# A minibinder on the helices of a ferritin-like protein

Our starting design was an 88-residue minibinder that lay across a helical surface of a ferritin-like domain-containing protein from Pectinatus.

Here is the target: MSEIFQVSDLLNSMVRLEKTGYDFYTKMAAESADTKISSFFNFLANEEKKHEKIYINLSNEYKNGLSIDETLDDDYKSYLNVLIKQNFAFDNLKRPTLKEALKFSISLEKDTLLYVNEIQIIFKNEKADVFSRIKQEEESHLKMLSEYSQKNL

And here is the starting binder: GMSIEEMAEKLAEAAREGFSAAAAMFVYMQVHDGEELTAEEVVEKAERYGGELTEEQKEILEEVAEEVREMSDEEFQELFDLVLKLAQ

Computed backbone of the complex, before any changes:
Amino acid sequence: MSEIFQVSDLLNSMVRLEKTGYDFYTKMAAESADTKISSFFNFLANEEKKHEKIYINLSNEYKNGLSIDETLDDDYKSYLNVLIKQNFAFDNLKRPTLKEALKFSISLEKDTLLYVNEIQIIFKNEKADVFSRIKQEEESHLKMLSEYSQKNL
Amino acid sequence: GMSIEEMAEKLAEAAREGFSAAAAMFVYMQVHDGEELTAEEVVEKAERYGGELTEEQKEILEEVAEEVREMSDEEFQELFDLVLKLAQ
Repeated sequence: MSEIFQVSDLLNSMVRLEKTGYDFYTKMAAESADTKISSFFNFLANEEKKHEKIYINLSNEYKNGLSIDETLDDDYKSYLNVLIKQNFAFDNLKRPTLKEALKFSISLEKDTLLYVNEIQIIFKNEKADVFSRIKQEEESHLKMLSEYSQKNL
Repeated sequence: GMSIEEMAEKLAEAAREGFSAAAAMFVYMQVHDGEELTAEEVVEKAERYGGELTEEQKEILEEVAEEVREMSDEEFQELFDLVLKLAQ
């Protein structure tokens, strides 16, 4: 029995990931007593919101799949369906310390990069500049958060 | 020297043309917190975080870094807030 996979489901996972990032960074901005750190989180939140809007539009554009490549291997589809089912909630981080917040942020950016890499494999050259730009911005977030964590924790 | 408004407008204009305002402000936080970075090191860090910069963007980054080093905390916060507002 063939695995069922729709690329729009993976794109909707990105919408949830980016929304989680936006919600979390907005929360951290609101909770930070250091106004410079608060402003930095607001910058990250703004970028995550832009990515969320992009993925919403892409999910709508590709709701009927890609026109040229529906022959993905069943094992790969099974892997992608595991990714689609992942949960990114942070409900258990009610009032996180800075250390807990940075650890969650770094983990979230890593997950986002993993998903973007899979999207790039599936889309090949289609929308390549869009995905490359998003990937570069998420890589930038990971680098900054990681360095900040190393210097301050 | 440039006013805070002039700096924010230059940075926001650069951000609309692909310059990473987040990366720039992150480096400026380090400069303002007292890290002794040369102009070349400011650019190198910003490129490491935010990707390759044009020569015009490098010049803007360096000019603002000179001002940031001597800003009060209140002035720096004003810069940060204004860049965020203008880059949205």

Nothing was measured in a lab: every structure and outcome came from computational prediction.

The binder's second helix ran through the middle of the interface. Its A21, A22 and M25 rested on target F43, its F26 met target F40, M144 and Y148, and its M29, H32 and D33 gathered around target K36. On one side, the third helix made mostly polar contacts, from target Q136 to E147. On the other, the fifth helix covered the target from T35 to F43.

Each candidate was made from the best design so far, which I'll call the parent sequence, and compared with it. Mutations were always in the binder.

## The rim and the central helix

The first candidate changed G to N at position 18, in the first helix, where the glycine had only grazed target R133. Through this mutation, predicted affinity rose, and N18 entered the parent sequence. The asparagine made no lasting contact with the target, and binder Y49 stopped packing against target E147, so the contacts did not explain the gain.

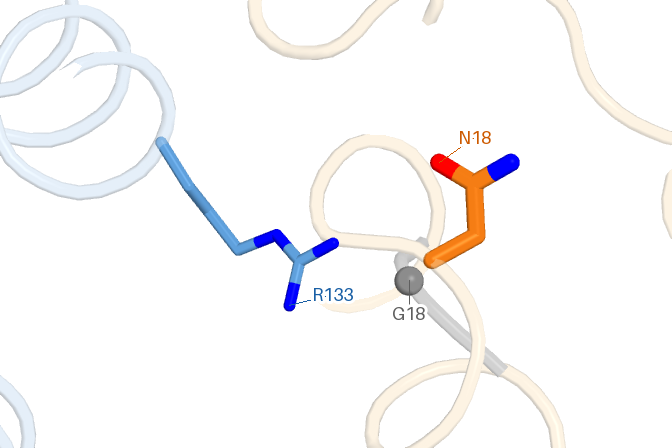
G to N at position 18 near target R133, with the old side chain gray, the new one orange and the target's residues blue. Dashes in these pictures mark polar contacts in a single prediction; only those that persist from model to model count as bonds in the text.

Next came H to N at position 32, in the second helix, where the histidine had leaned on target K36. With this mutation in place, the binder was predicted to underperform the parent sequence, and it was set aside. The asparagine still lay against that lysine and added a backbone hydrogen bond to it. An extra hydrogen bond, then, was no guarantee of a better design.

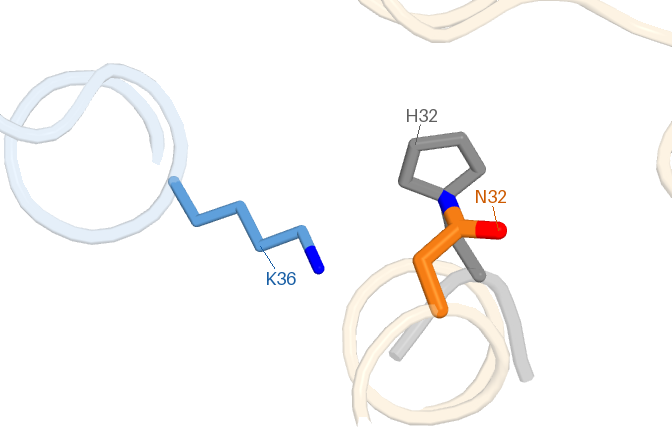
H to N at position 32, beside target K36.

Another candidate combined F to L at position 19, F to W at position 26 and H to N at position 32. Binder F19, in a loop, had covered target E137, S140 and M144, while positions 26 and 32 had met the target's F40, M144 and Y148 patch and its K36, respectively.

Together, the mutations seemed to diminish predicted affinity greatly, and the parent sequence stayed. The leucine touched target Q136, E137 and S140, the tryptophan kept the same partners, and the asparagine hydrogen-bonded to target K36. The larger ring may have fitted poorly, but it was never tested alone.

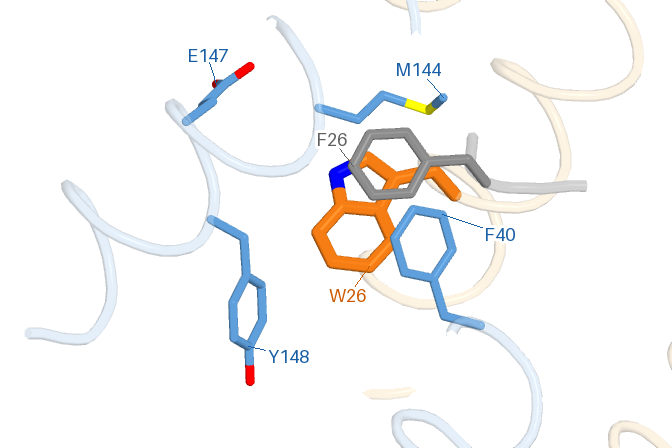
F to W at position 26, among target F40, M144, E147 and Y148.

## Around the target's F43 and M144

In the fifth helix, A to L at position 87 replaced an alanine that had no consistent contact with the target. The computed call on binding was essentially unchanged, so the parent sequence kept its alanine. The leucine just brushed target F43 and N46. Elsewhere, binder A15 gained a backbone hydrogen bond to target R133 and binder Y49 settled back against target E147, without evident benefit.

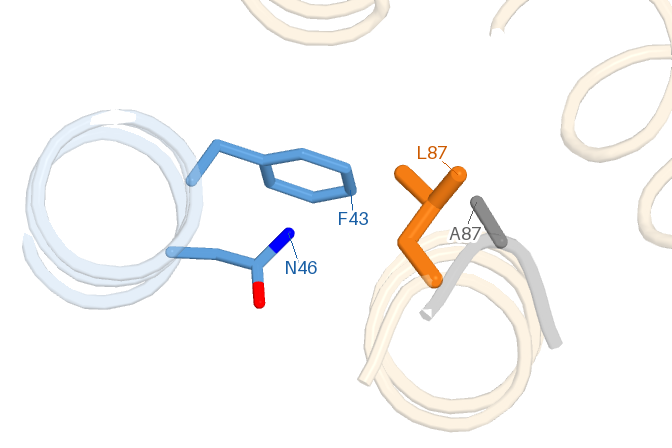
A to L at position 87, near target F43 and N46.

The next candidate evaluated carried F to L at position 19, H to N at position 32 and F to A at position 80. Binder F19 had lain on target E137, S140 and M144, binder H32 on target K36, and binder F80, in the fifth helix, on target S39 and F43.

This binder was predicted to bind more strongly than the parent sequence, and all three mutations were carried forward. The leucine had no stable target contact, the asparagine packed and hydrogen-bonded with target K36, and the alanine scarcely reached target S39 and F43. Giving up two aromatic rings at an interface sounds costly, but it may have let the remaining side chains seat better.

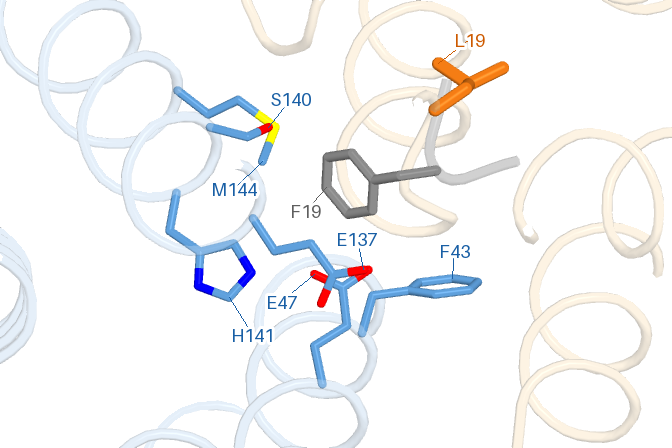
F to L at position 19, with target F43, E47, E137, S140, H141 and M144.

Then came A to K at position 23, F to Y at position 26 and K to H at position 45. Binder A23 had touched target M144, beside the patch occupied by binder F26. Binder K45, in the third helix, had formed a salt bridge with target E147.

So here was the deal: predicted binding was far worse, and the candidate was dropped. It could not be placed reliably on the target. Putting a charge and a hydroxyl near a hydrophobic patch could have hurt, as could removing a salt bridge.

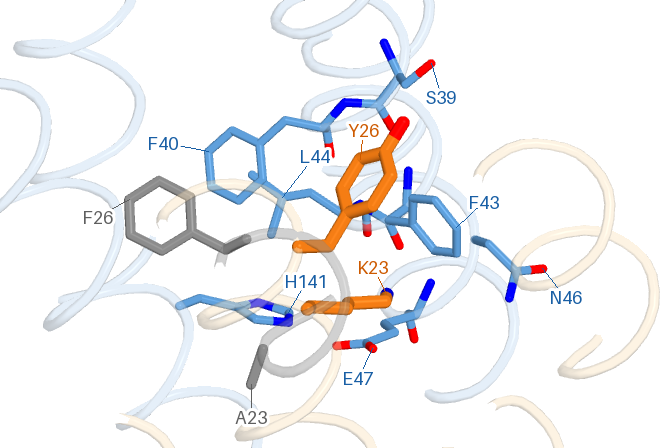
F to Y at position 26 and A to K at position 23, laid onto the parent's pose, with target residues including F40, F43, L44 and H141.

A to F at position 80 put the original ring back where the alanine had skimmed target S39 and F43. Through this one mutation, predicted affinity fell steeply, and the alanine stayed. The ring packed against both residues again, but binder F76 lost its contact with target K36. This isolated the value of alanine in this background, and suggested that the ring's bulk disturbed the seating of the fifth helix.

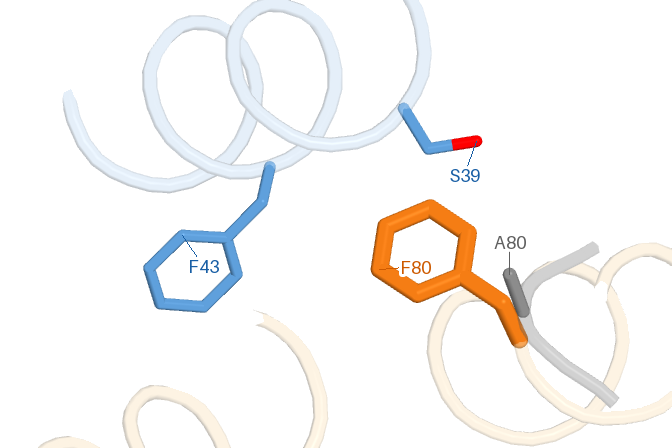
A to F at position 80, beside target S39 and F43.

Back at the rim, N to K at position 18 replaced an asparagine with no regular target partner. With lysine in place, the binder was predicted to fall far short of the parent sequence, which was retained. No dependable pose emerged. Repulsion from nearby target R133 was a possible cause, though there were no contacts to confirm it.

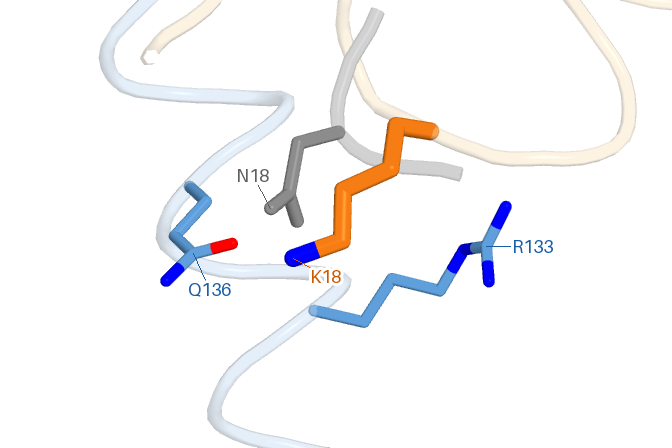
N to K at position 18, near target R133 and Q136.

F to I at position 26 replaced the ring that had nestled against target F40, M144 and Y148. It seemed to diminish modelled affinity severely and was not kept. The binder's position became uncertain. Isoleucine is hydrophobic too, but its shorter, branched shape probably could not cover the patch as a flat ring did.

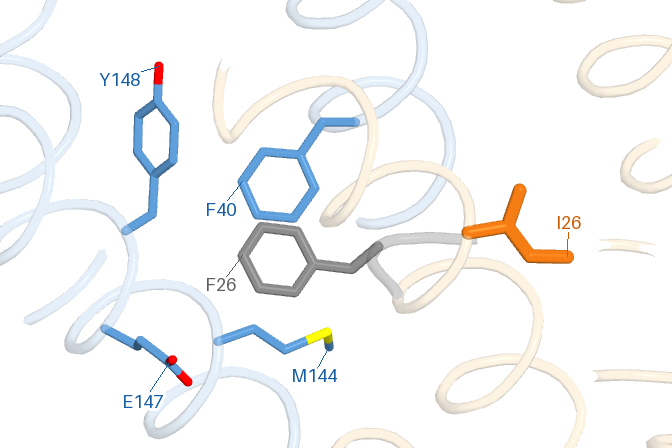
F to I at position 26, with target F40, M144, E147 and Y148.

A to V at position 22 came paired with A to K at position 80. Binder A22 had sat against target F43 and made a backbone hydrogen bond to target E47, while binder A80 had lightly touched target S39 and F43. The computed call was much weaker binding, so both alanines remained. Without a trustworthy pose, I could only infer that one or both larger side chains crowded target F43.

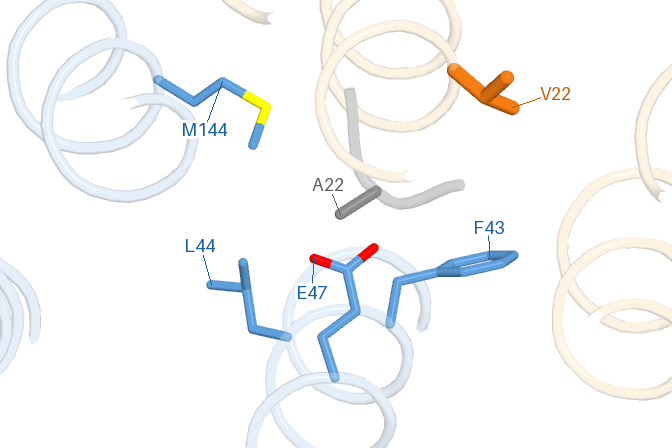
A to V at position 22, laid onto the parent's pose, with target F43, L44, E47 and M144.

## From the hydrophobic patch to the target's K36

Also evaluated was F to L at position 26 with Q to N at position 30. The phenylalanine had covered target F40, M144 and Y148, and the glutamine, a helical turn away, had grazed target E147 and K151.

This binder was expected to bind far more weakly than the parent sequence and was discarded. Its pose shifted, and the leucine had no sustained target contact. Binder N30 rested on target K36 and hydrogen-bonded to its backbone, but binder N32 lost its own hydrogen bond there, and binder M29 left target K36 and Y148. The second helix had plausibly lost its anchor.

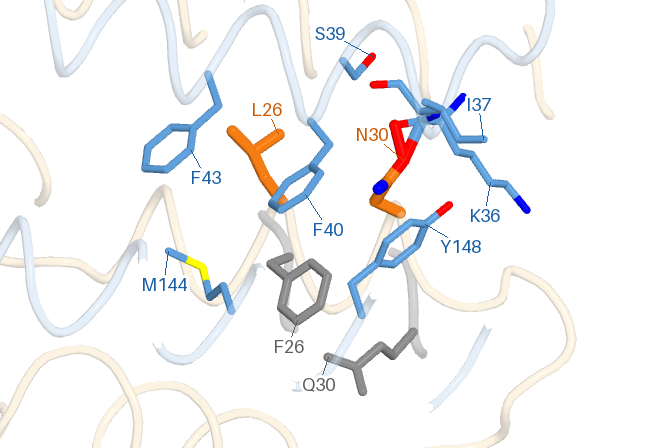
F to L at position 26 and Q to N at position 30, with target residues including K36, F40, M144 and Y148.

Along the fifth helix, a candidate joined F to D at position 76, A to V at position 80 and L to R at position 84. The phenylalanine had leaned on target K36, the alanine had brushed target S39 and F43, and the leucine had covered target N42, F43 and N46.

Here the story was far worse predicted binding, and none was kept. The binder found no convincing placement. Charged side chains were probably poor substitutes on this largely hydrophobic face, although valine's extra bulk could also have mattered.

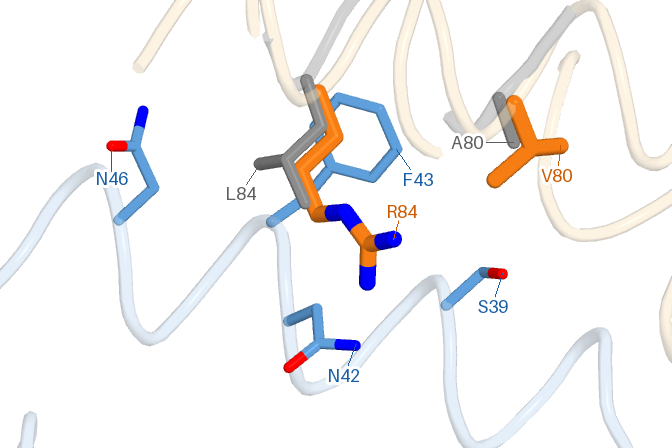
L to R at position 84 and A to V at position 80, laid onto the parent's pose, with target S39, N42, F43 and N46.

F to L at position 26 then appeared alone, again taking the ring away from target F40, M144 and Y148. Through this mutation, computed affinity dropped sharply, and the phenylalanine stayed. There was no reliable pose to inspect. Leucine was thus enough for a large loss without any change at position 30, which suggested that the patch needed shape as well as hydrophobicity.

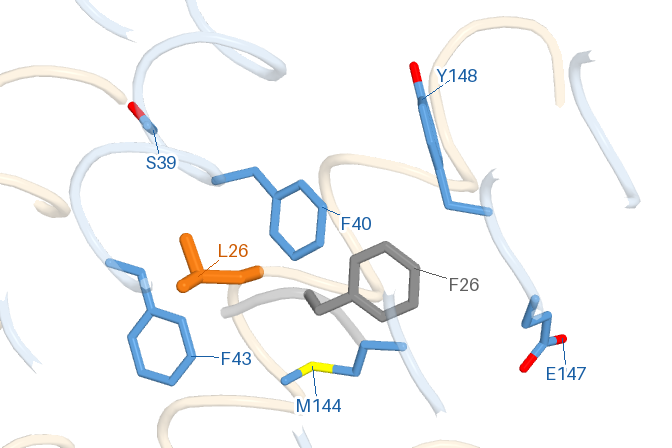
F to L at position 26, with target S39, F40, F43, M144, E147 and Y148.

D to I at position 33 replaced the second-helix aspartate that had formed a salt bridge with target K36. With isoleucine in place, the binder was predicted to underperform by a wide margin, and the parent sequence stood. The isoleucine lay against the lysine but could not pair with its charge. Although binder Q77 gained packing on target T35, binder M29 lost target K36, and binder F26 and M29 both lost target Y148. The salt bridge may have helped align the whole helix.

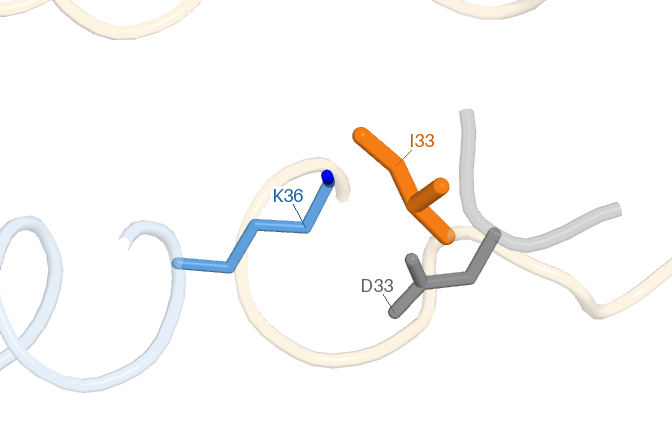
D to I at position 33, beside target K36.

## The flanking helices

K to R at position 45 was combined with A to F at position 80. The lysine had paired with target E147, close to the like charge of target K151, and the alanine had barely reached target S39 and F43.

The pair seemed to diminish predicted affinity substantially and was rejected. The arginine lost the salt bridge yet remained near target K151, while the ring pressed on target S39 and F43. Binder E35 also lost its bridge to target K151, and binder L84 left target N46. Since phenylalanine at position 80 had been costly alone, arginine's share was unclear.

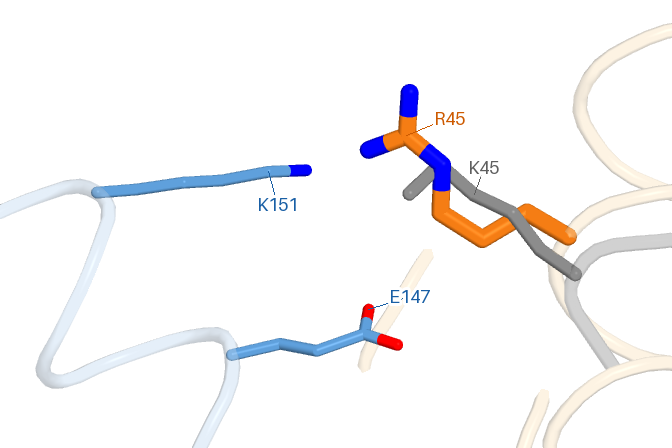
K to R at position 45, near target E147 and K151.

Another candidate brought A to Q at position 22, Y to Q at position 49 and A to I at position 87. Binder A22 had met target F43 and E47, whereas binder A87 had no steady partner. Binder Y49, in the third helix, had spread over target K143, M144 and E147, with a hydrogen bond to that glutamate and a backbone one to target S140.

So how did it fare? Modelled binding was much worse, and the parent sequence stayed. The pose was unresolved, but crowding at position 22 and loss of the broad tyrosine ring were both plausible causes.

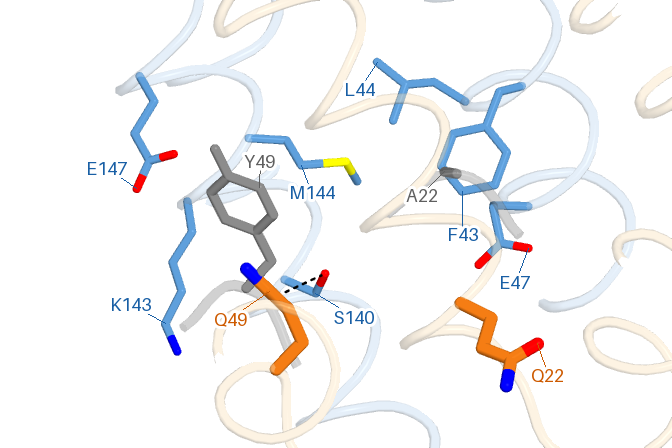
Y to Q at position 49 and A to Q at position 22, laid onto the parent's pose, with target residues including F43, E47, K143, M144 and E147.

R to K at position 16 was evaluated together with A to L at position 87. The arginine, in the first helix, had just brushed target R133, and the alanine had made no lasting contact.

This binder was predicted to bind more strongly than the parent sequence, and both mutations were kept. The lysine had no persistent target contact, the leucine rested on target F43, and binder G50 gained a backbone hydrogen bond to target Q136. That same leucine had made little difference earlier, when the parent still carried F80, among other differences. Perhaps removing that ring let it reach the target, or perhaps lysine eased repulsion from target R133. No candidate separated the two.

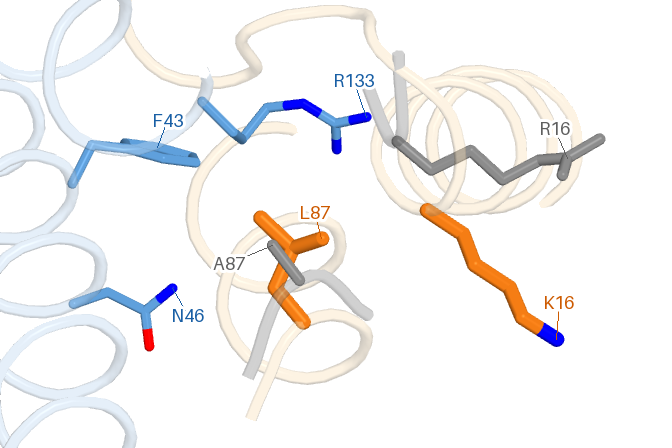
A to L at position 87 and R to K at position 16, with target F43, N46 and R133.

## The whole interface

That candidate was the best overall, with a confidently modelled interface and far better predicted binding than the start. It carried R to K at position 16, G to N at 18, F to L at 19, H to N at 32, F to A at 80 and A to L at 87.

Here is its sequence: GMSIEEMAEKLAEAAKENLSAAAAMFVYMQVNDGEELTAEEVVEKAERYGGELTEEQKEILEEVAEEVREMSDEEFQELADLVLKLLQ

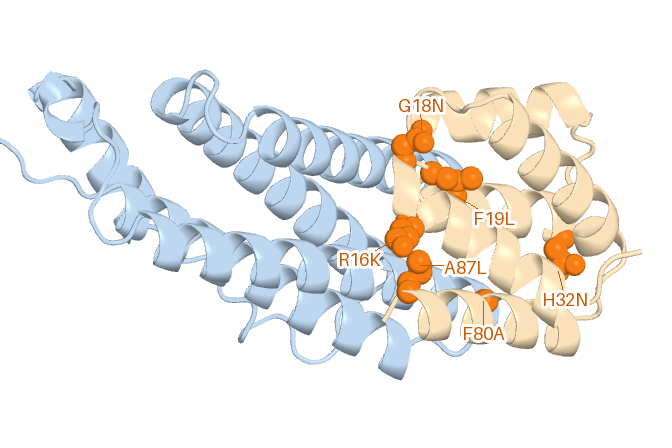
The final complex, with the target pale blue, the binder pale orange and side chains that differ from the start as orange spheres.

So what did this target want? The predictions favored phenylalanine at binder position 26, against target F40, M144 and Y148. Around target F43, they favored a small alanine at binder position 80, within a hydrophobic face formed by binder A21, A22, M25, V83, L84 and L87. At target K36, they favored an acidic partner at binder position 33, accompanied in the best design by M29, N32, D73 and F76. That design also kept binder Y49 across target M144 and E147, with salt bridges from binder K45 to target E147 and binder E35 to target K151, though none of these three was tested alone.

The clearest things to avoid in the binder, by these predictions, were leucine or isoleucine at position 26, phenylalanine at 80, isoleucine in place of the charge at 33, and lysine at 18, where neutral asparagine was favored. Other rings at 26, larger residues at 22 and charges at 76 or 84 also looked unfavorable, but were only seen alongside other mutations.